User: The target is a metallopeptidase family protein from Atribacterota.

Target sequence: MERDEIMGMVRDILDQLPDHIRENIKNLEFVIEDRPNFEIKRRFRGAMLLGLYQGVPLPKRGPGYTFVLPDRISLFYENLLKVVRDDGEWPRVLKDVILHEIGHYFGFNEMEIRKLMDEMIPETDKGMD

Starting minibinder sequence: STELLIQFIEIYAQVYTHPKAFRIFQKLKKQVVYLVSGNWSKKKKLEIYRKIFKYARQVSKEVPGNKGLEILIRHFGRLIQ

The two are predicted to dock like this:
Amino acid sequence: MERDEIMGMVRDILDQLPDHIRENIKNLEFVIEDRPNFEIKRRFRGAMLLGLYQGVPLPKRGPGYTFVLPDRISLFYENLLKVVRDDGEWPRVLKDVILHEIGHYFGFNEMEIRKLMDEMIPETDKGMD
Amino acid sequence: STELLIQFIEIYAQVYTHPKAFRIFQKLKKQVVYLVSGNWSKKKKLEIYRKIFKYARQVSKEVPGNKGLEILIRHFGRLIQ
Repeated sequence: MERDEIMGMVRDILDQLPDHIRENIKNLEFVIEDRPNFEIKRRFRGAMLLGLYQGVPLPKRGPGYTFVLPDRISLFYENLLKVVRDDGEWPRVLKDVILHEIGHYFGFNEMEIRKLMDEMIPETDKGMD
Repeated sequence: STELLIQFIEIYAQVYTHPKAFRIFQKLKKQVVYLVSGNWSKKKKLEIYRKIFKYARQVSKEVPGNKGLEILIRHFGRLIQ
């Protein structure tokens, strides 16, 4: 999967987000990088990062948040290539990574994101969809 | 599945500038995270469902028209019947 194809999928994922989410993504860029830099590798103790949000989360932006360079969600290309074993899985993996990092942008902590991402709401009545 | 996270981000985006709604939303979020984080008895689940339903309706009064809240209210309303 080439980098420009991945960015096309990222754009499609973002375009499919609910309006209230899209309207609140401000001063935030999405980039593909080959790998985490030295500082990131050290801070995360060599963990295999697929993506990373860096910046001031939306709830913490105050009146002094002016003329600031965009915050960033990075996708780490080499690590994505190691994790995606079937090309058909790229849309799902990218969606999971992007939404995880967008969760941080909106001020959710790691535990909350993991619990809300991988769980389903309990079933309603048996025999109904 | 990312559906639940998307729903909560959508609610957050609408309520974070409304102090009363935001405070109630934090209670709602805490109960949902609590529910999905444990293995609860049927009786305990029902107690949690009632709290989620109550808080979701309270937030919805402050910020009507949120699709994520409507889904939660409908879903948990059925579970407590």

Reply: All structures and binding outcomes discussed here are computed predictions, not measurements.

User: With the starting design as the reference, what does F to Y at position 76, in the binder's fourth helix, do?

Reply: Predicted binding is essentially unchanged. Binder F76 rests against target I121, whereas the more polar tyrosine finds no steady partner, and binder L4 and H75 also lose touch with I121. These losses carry no evident cost, and the reference keeps F76.

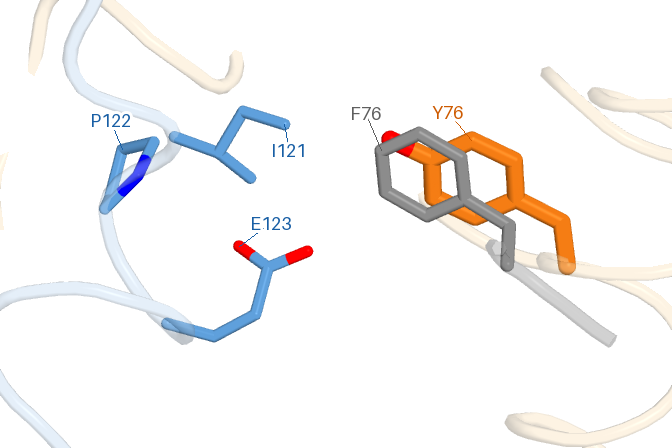
F to Y at position 76, with the old side chain gray, the new one orange, and target I121, P122 and E123 blue. Only one of the repeated predictions is pictured each time, with dashes for its possible hydrogen bonds; the text follows the consensus of the predictions, so the two can differ.

User: What about S to I at position 37, in the second helix?

Reply: This change is predicted to destabilize the complex greatly. Either side chain touches target K115, but binder V33 loses its contact with target L116, and binder L5 loses its backbone hydrogen bond to that same residue. The bulkier, branched isoleucine may shift the binder away from L116. Serine stays.

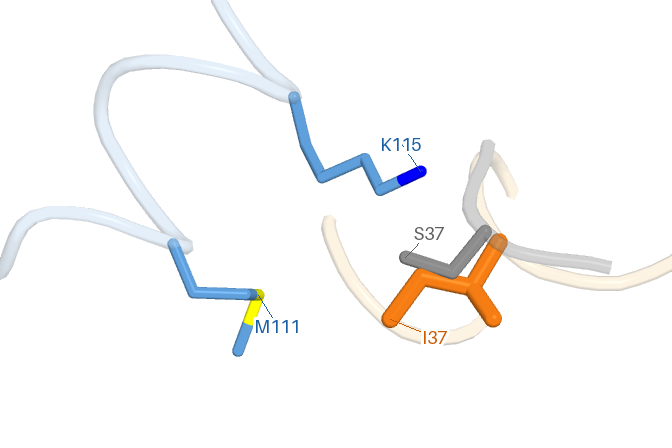
S to I at position 37, beside target M111 and K115.

User: How does Q to I at position 7, in the first helix, fare?

Reply: It is expected to enhance affinity. Glutamine only grazes target I121, while isoleucine settles against it. Binder I71 also reaches I121, binder T2 gains a backbone hydrogen bond with it, and binder E3 meets target M120. A nonpolar neighbor plausibly helps seat this target loop. The variant becomes the reference.

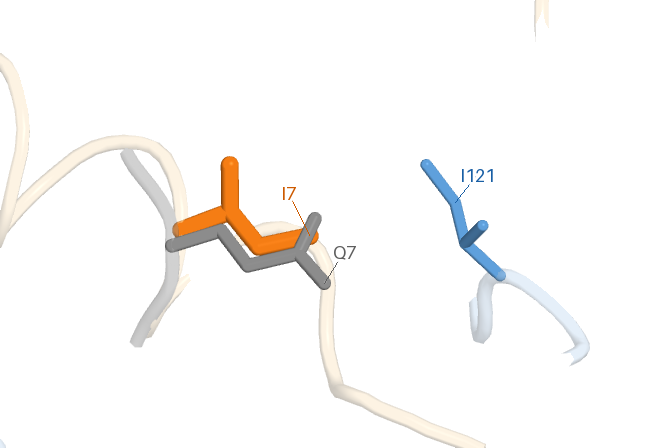
Q to I at position 7, with target I121.

User: And F to M at position 8, right beside it?

Reply: Predicted binding is improved. Methionine touches target F108 and L116, just as phenylalanine does. Elsewhere, binder E3 gains a salt bridge with target K95, and binder A13 meets target F106. A flexible side chain may fit this hydrophobic surface better than a rigid ring. M8 joins I7 in the reference.

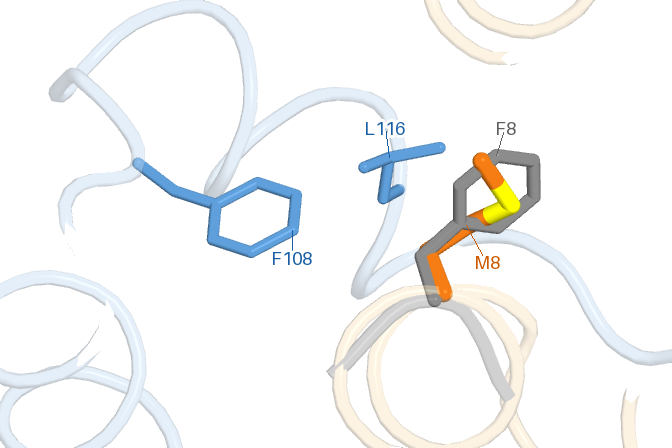
F to M at position 8, with target F108 and L116.

User: What happens with R to N at position 78, in the fourth helix?

Reply: Expected affinity stays about the same. Arginine forms a salt bridge with target D125, which the neutral asparagine replaces with a hydrogen bond. Binder A13 also stops packing against target N24. The charge pair appears dispensable, but replacing it brings no gain, so R78 remains.

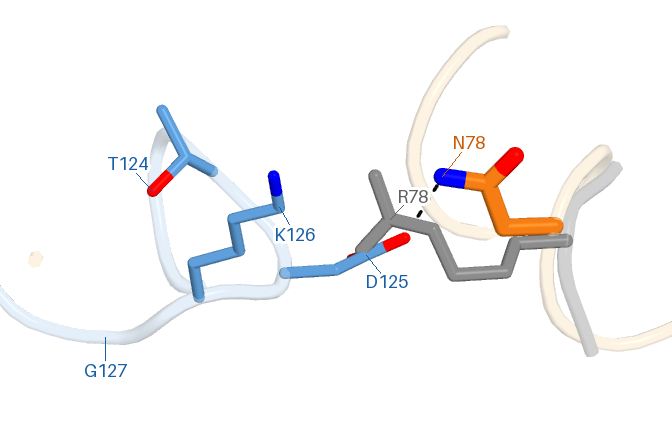
R to N at position 78, near target T124, D125, K126 and G127.

User: Back in the first helix, what does L to V at position 5 do?

Reply: It leaves predicted binding much as it is. Leucine lies against target L99, I113, L116 and M117, and its backbone forms a hydrogen bond with that of L116. The smaller valine gives up L99 and I113 but preserves the other contacts and the hydrogen bond, which seems to be enough. The reference retains L5.

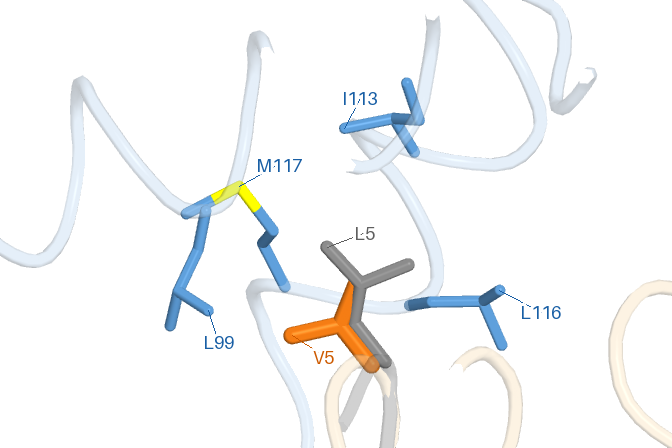
L to V at position 5, among target L99, I113, L116 and M117.

User: How about R to H at position 74, in the fourth helix?

Reply: The complex is predicted to be about equally stable. Arginine's salt bridge with target D125 disappears, and the shorter histidine scarcely reaches that residue. Salt bridges often contribute little where water competes for the charges, which may apply here. The change is not carried forward.

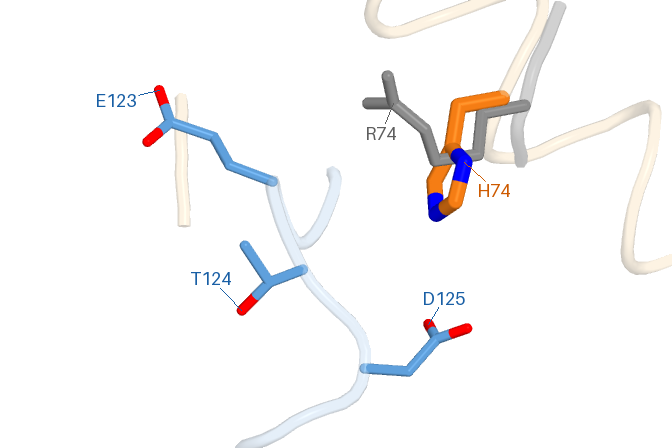
R to H at position 74, near target E123, T124 and D125.

User: What follows from V to A at position 33, in the second helix?

Reply: This variant is expected to reduce affinity. Valine sits against target M111 and L116, while alanine makes no lasting contact. Binder K29 loses its packing with target E112, and binder R78 its salt bridge with target D125. Binder L4 gains a backbone hydrogen bond to target L116, but that apparently cannot offset the lost contacts. V33 is kept.

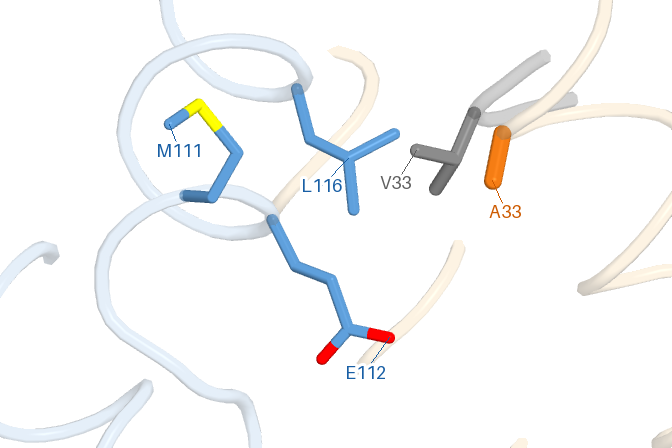
V to A at position 33, with target M111, E112 and L116.

User: And E to D at position 3, in the binder's opening loop?

Reply: Predicted binding hardly moves. Aspartate preserves the salt bridge with target K95 and the contact with target M120. Being shorter, it also avoids glutamate's close approach to the like-charged target D96, though with no evident benefit. The reference keeps E3.

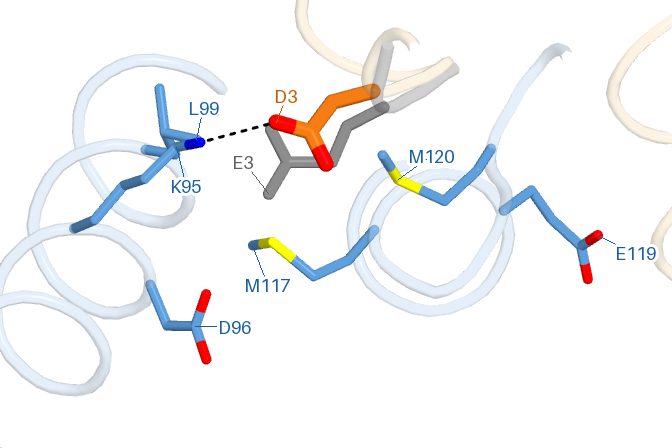
E to D at position 3, with nearby target residues including K95, D96 and M120.

User: What does L to D at position 5 do?

Reply: Predicted binding is sharply reduced. Aspartate still touches target L116 and M117, but loses L99, I113 and the backbone hydrogen bond to L116. Valine sheds the same two packing contacts without penalty, so the likelier causes are a charge placed among hydrophobic residues and the missing hydrogen bond. Leucine stays.

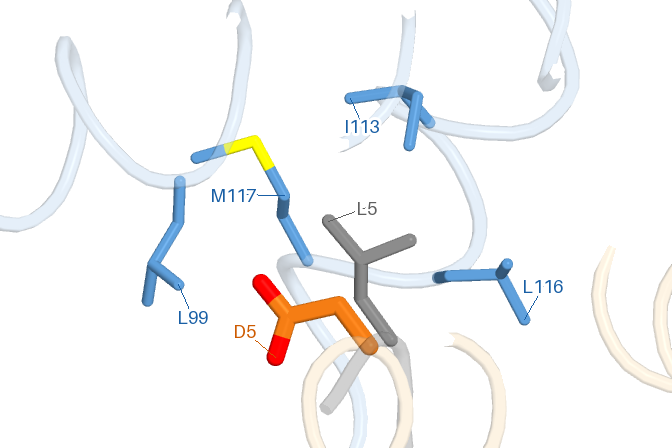
L to D at position 5, among target L99, I113, L116 and M117.

User: How does I to V at position 7 compare with the reference?

Reply: No real shift in affinity is expected. Valine only brushes target I121, and binder T2 loses a hydrogen bond to target E123. Since glutamine also makes little contact here yet trails isoleucine, nonpolar character may matter more than close packing against I121. I7 remains.

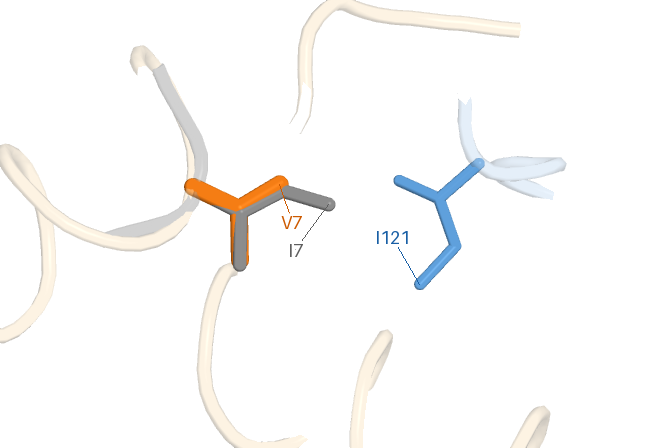
I to V at position 7, with target I121.

User: And L to Y at position 5?

Reply: This change is expected to reduce affinity greatly. Tyrosine keeps leucine's packing partners, adds target G103, and forms hydrogen bonds to the backbone of target L99 and G103. However, the backbone hydrogen bond with target L116 disappears, as does the salt bridge between binder E3 and target K95. The large ring may push the start of the helix out of place. Aspartate also loses the L116 bond while valine keeps it, which suggests that this bond matters. The reference keeps L5.

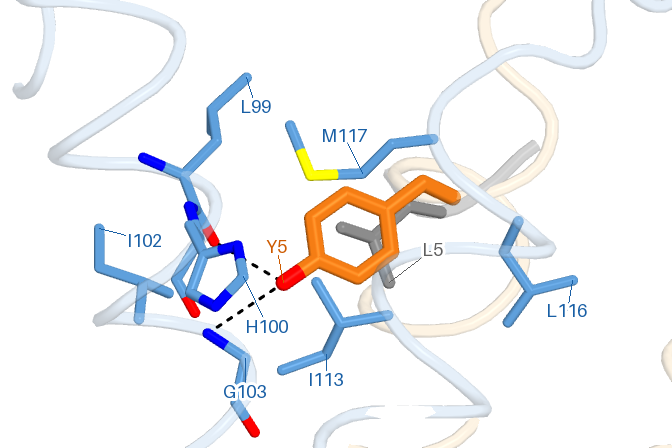
L to Y at position 5, with nearby target residues including L99, G103, I113, L116 and M117.

User: What about Y to M at position 12, further along the first helix?

Reply: The change is predicted to stabilize the complex. Both residues contact target P59, F106 and F108, but with methionine, binder I9 also reaches target I102 and G103, and binder Y16 reaches target P59. The slimmer side chain probably lets its neighbors on the helix settle closer. This variant, carrying I7, M8 and M12, is the new reference.

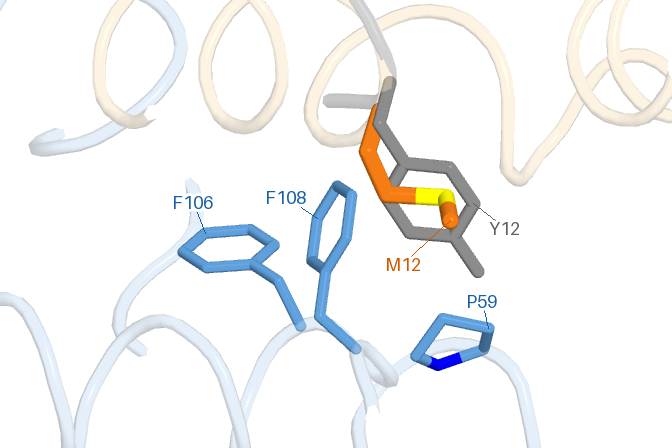
Y to M at position 12, with target P59, F106 and F108.

User: What is the effect of E to H at position 10, in the same helix?

Reply: Predicted binding is about level with the reference. Histidine keeps glutamate's contacts with target P18 and I21 and adds H20 and M128, while binder I6, K67 and I71 also meet M128. However, binder A13 loses its contact with target H20 and its hydrogen bond to target N24, and binder Q14 loses its hydrogen bond to H20. Gains and losses may cancel, and E10 stays.

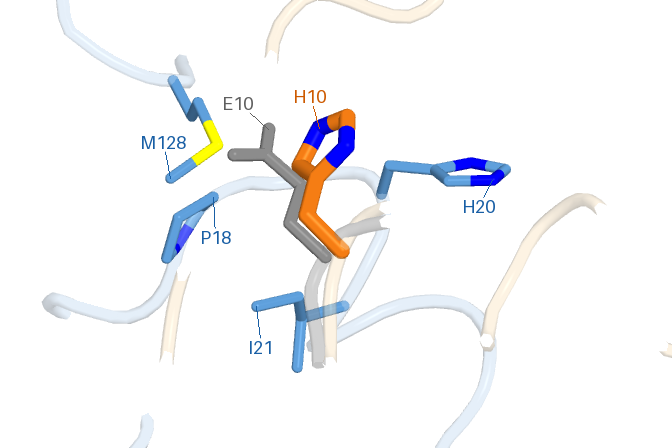
E to H at position 10, with target P18, H20, I21 and M128.

User: And M to L at position 8?

Reply: The predicted stability of the complex is similar. Leucine covers target F108 and L116 as methionine does. Binder L4, V33 and F76 gain contacts with target M120, K115 and I121, respectively, while binder T2 lets go of target E123 and binder E3 no longer lies near target D96. Either nonaromatic hydrophobic residue seems to suit the site. M8 is retained.

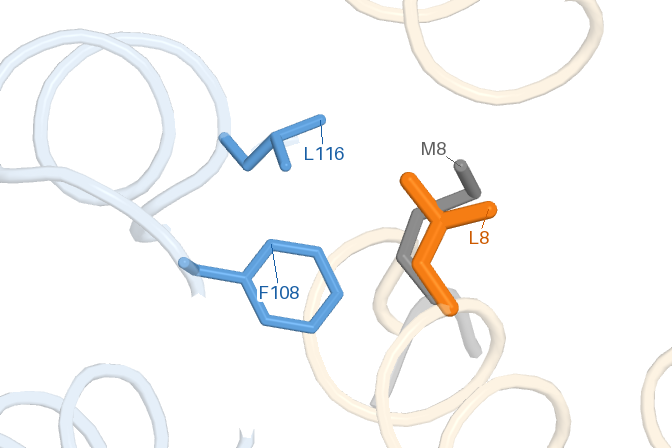
M to L at position 8, with target F108 and L116.

User: What does reversing a charge do, with E to K at position 3?

Reply: Predicted binding is effectively unchanged. Glutamate pairs with target K95, whereas lysine pairs with the adjacent D96, keeps the contact with target M120 and adds M117. The target offers a partner for either charge, which may explain the tolerance. The reference stays as it is.

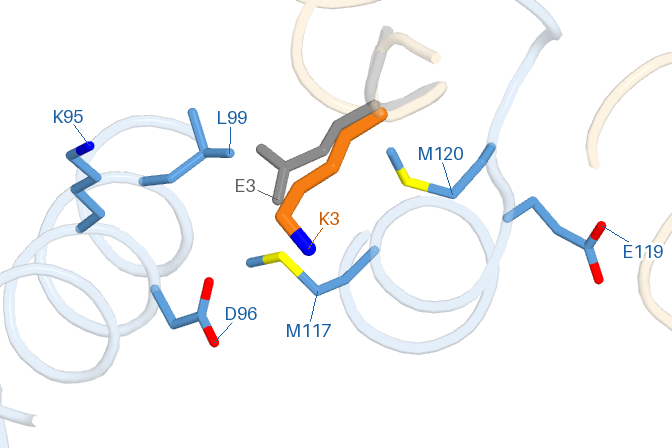
E to K at position 3, with nearby target residues including K95, D96, M117 and M120.

User: Which design is best overall, and what does this target want from a binder?

Reply: The best design combines Q to I at position 7, F to M at position 8 and Y to M at position 12. Its predicted binding is greatly improved over the start, and its interface is modelled with confidence.

Its sequence is: STELLIIMIEIMAQVYTHPKAFRIFQKLKKQVVYLVSGNWSKKKKLEIYRKIFKYARQVSKEVPGNKGLEILIRHFGRLIQ

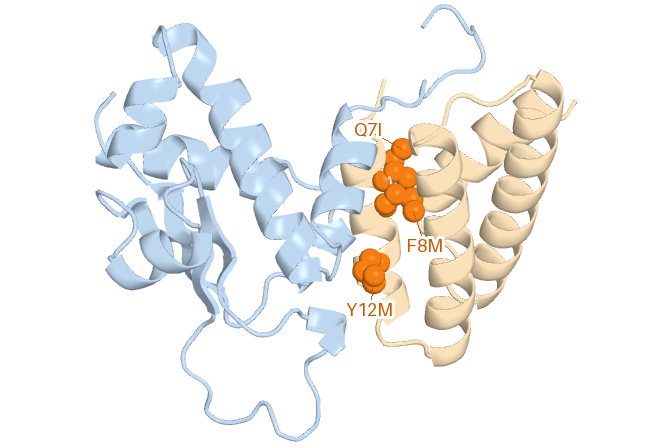
The whole final complex, with the target pale blue, the binder pale orange, and side chains that differ from the start as orange spheres.

The predictions favor a first helix with a hydrophobic face carrying most of the interface. Binder position 5 suits leucine or valine against target L116 and M117, and position 7 suits isoleucine or valine near target I121. Around target F108, methionine or leucine at position 8 and methionine at position 12 are preferred to the starting aromatic residues. Binder I9 and Y16 extend this face, although no variant tests them.

In the second helix, the predictions favor valine at position 33, large enough to reach target M111 and L116, and the small serine at position 37. The charged binder positions 3, 10, 74 and 78 tolerate the changes tried without benefiting from them. The things to avoid, by these predictions, are a negative charge or a large ring at position 5, trimming position 33 to alanine, and branched bulk at position 37.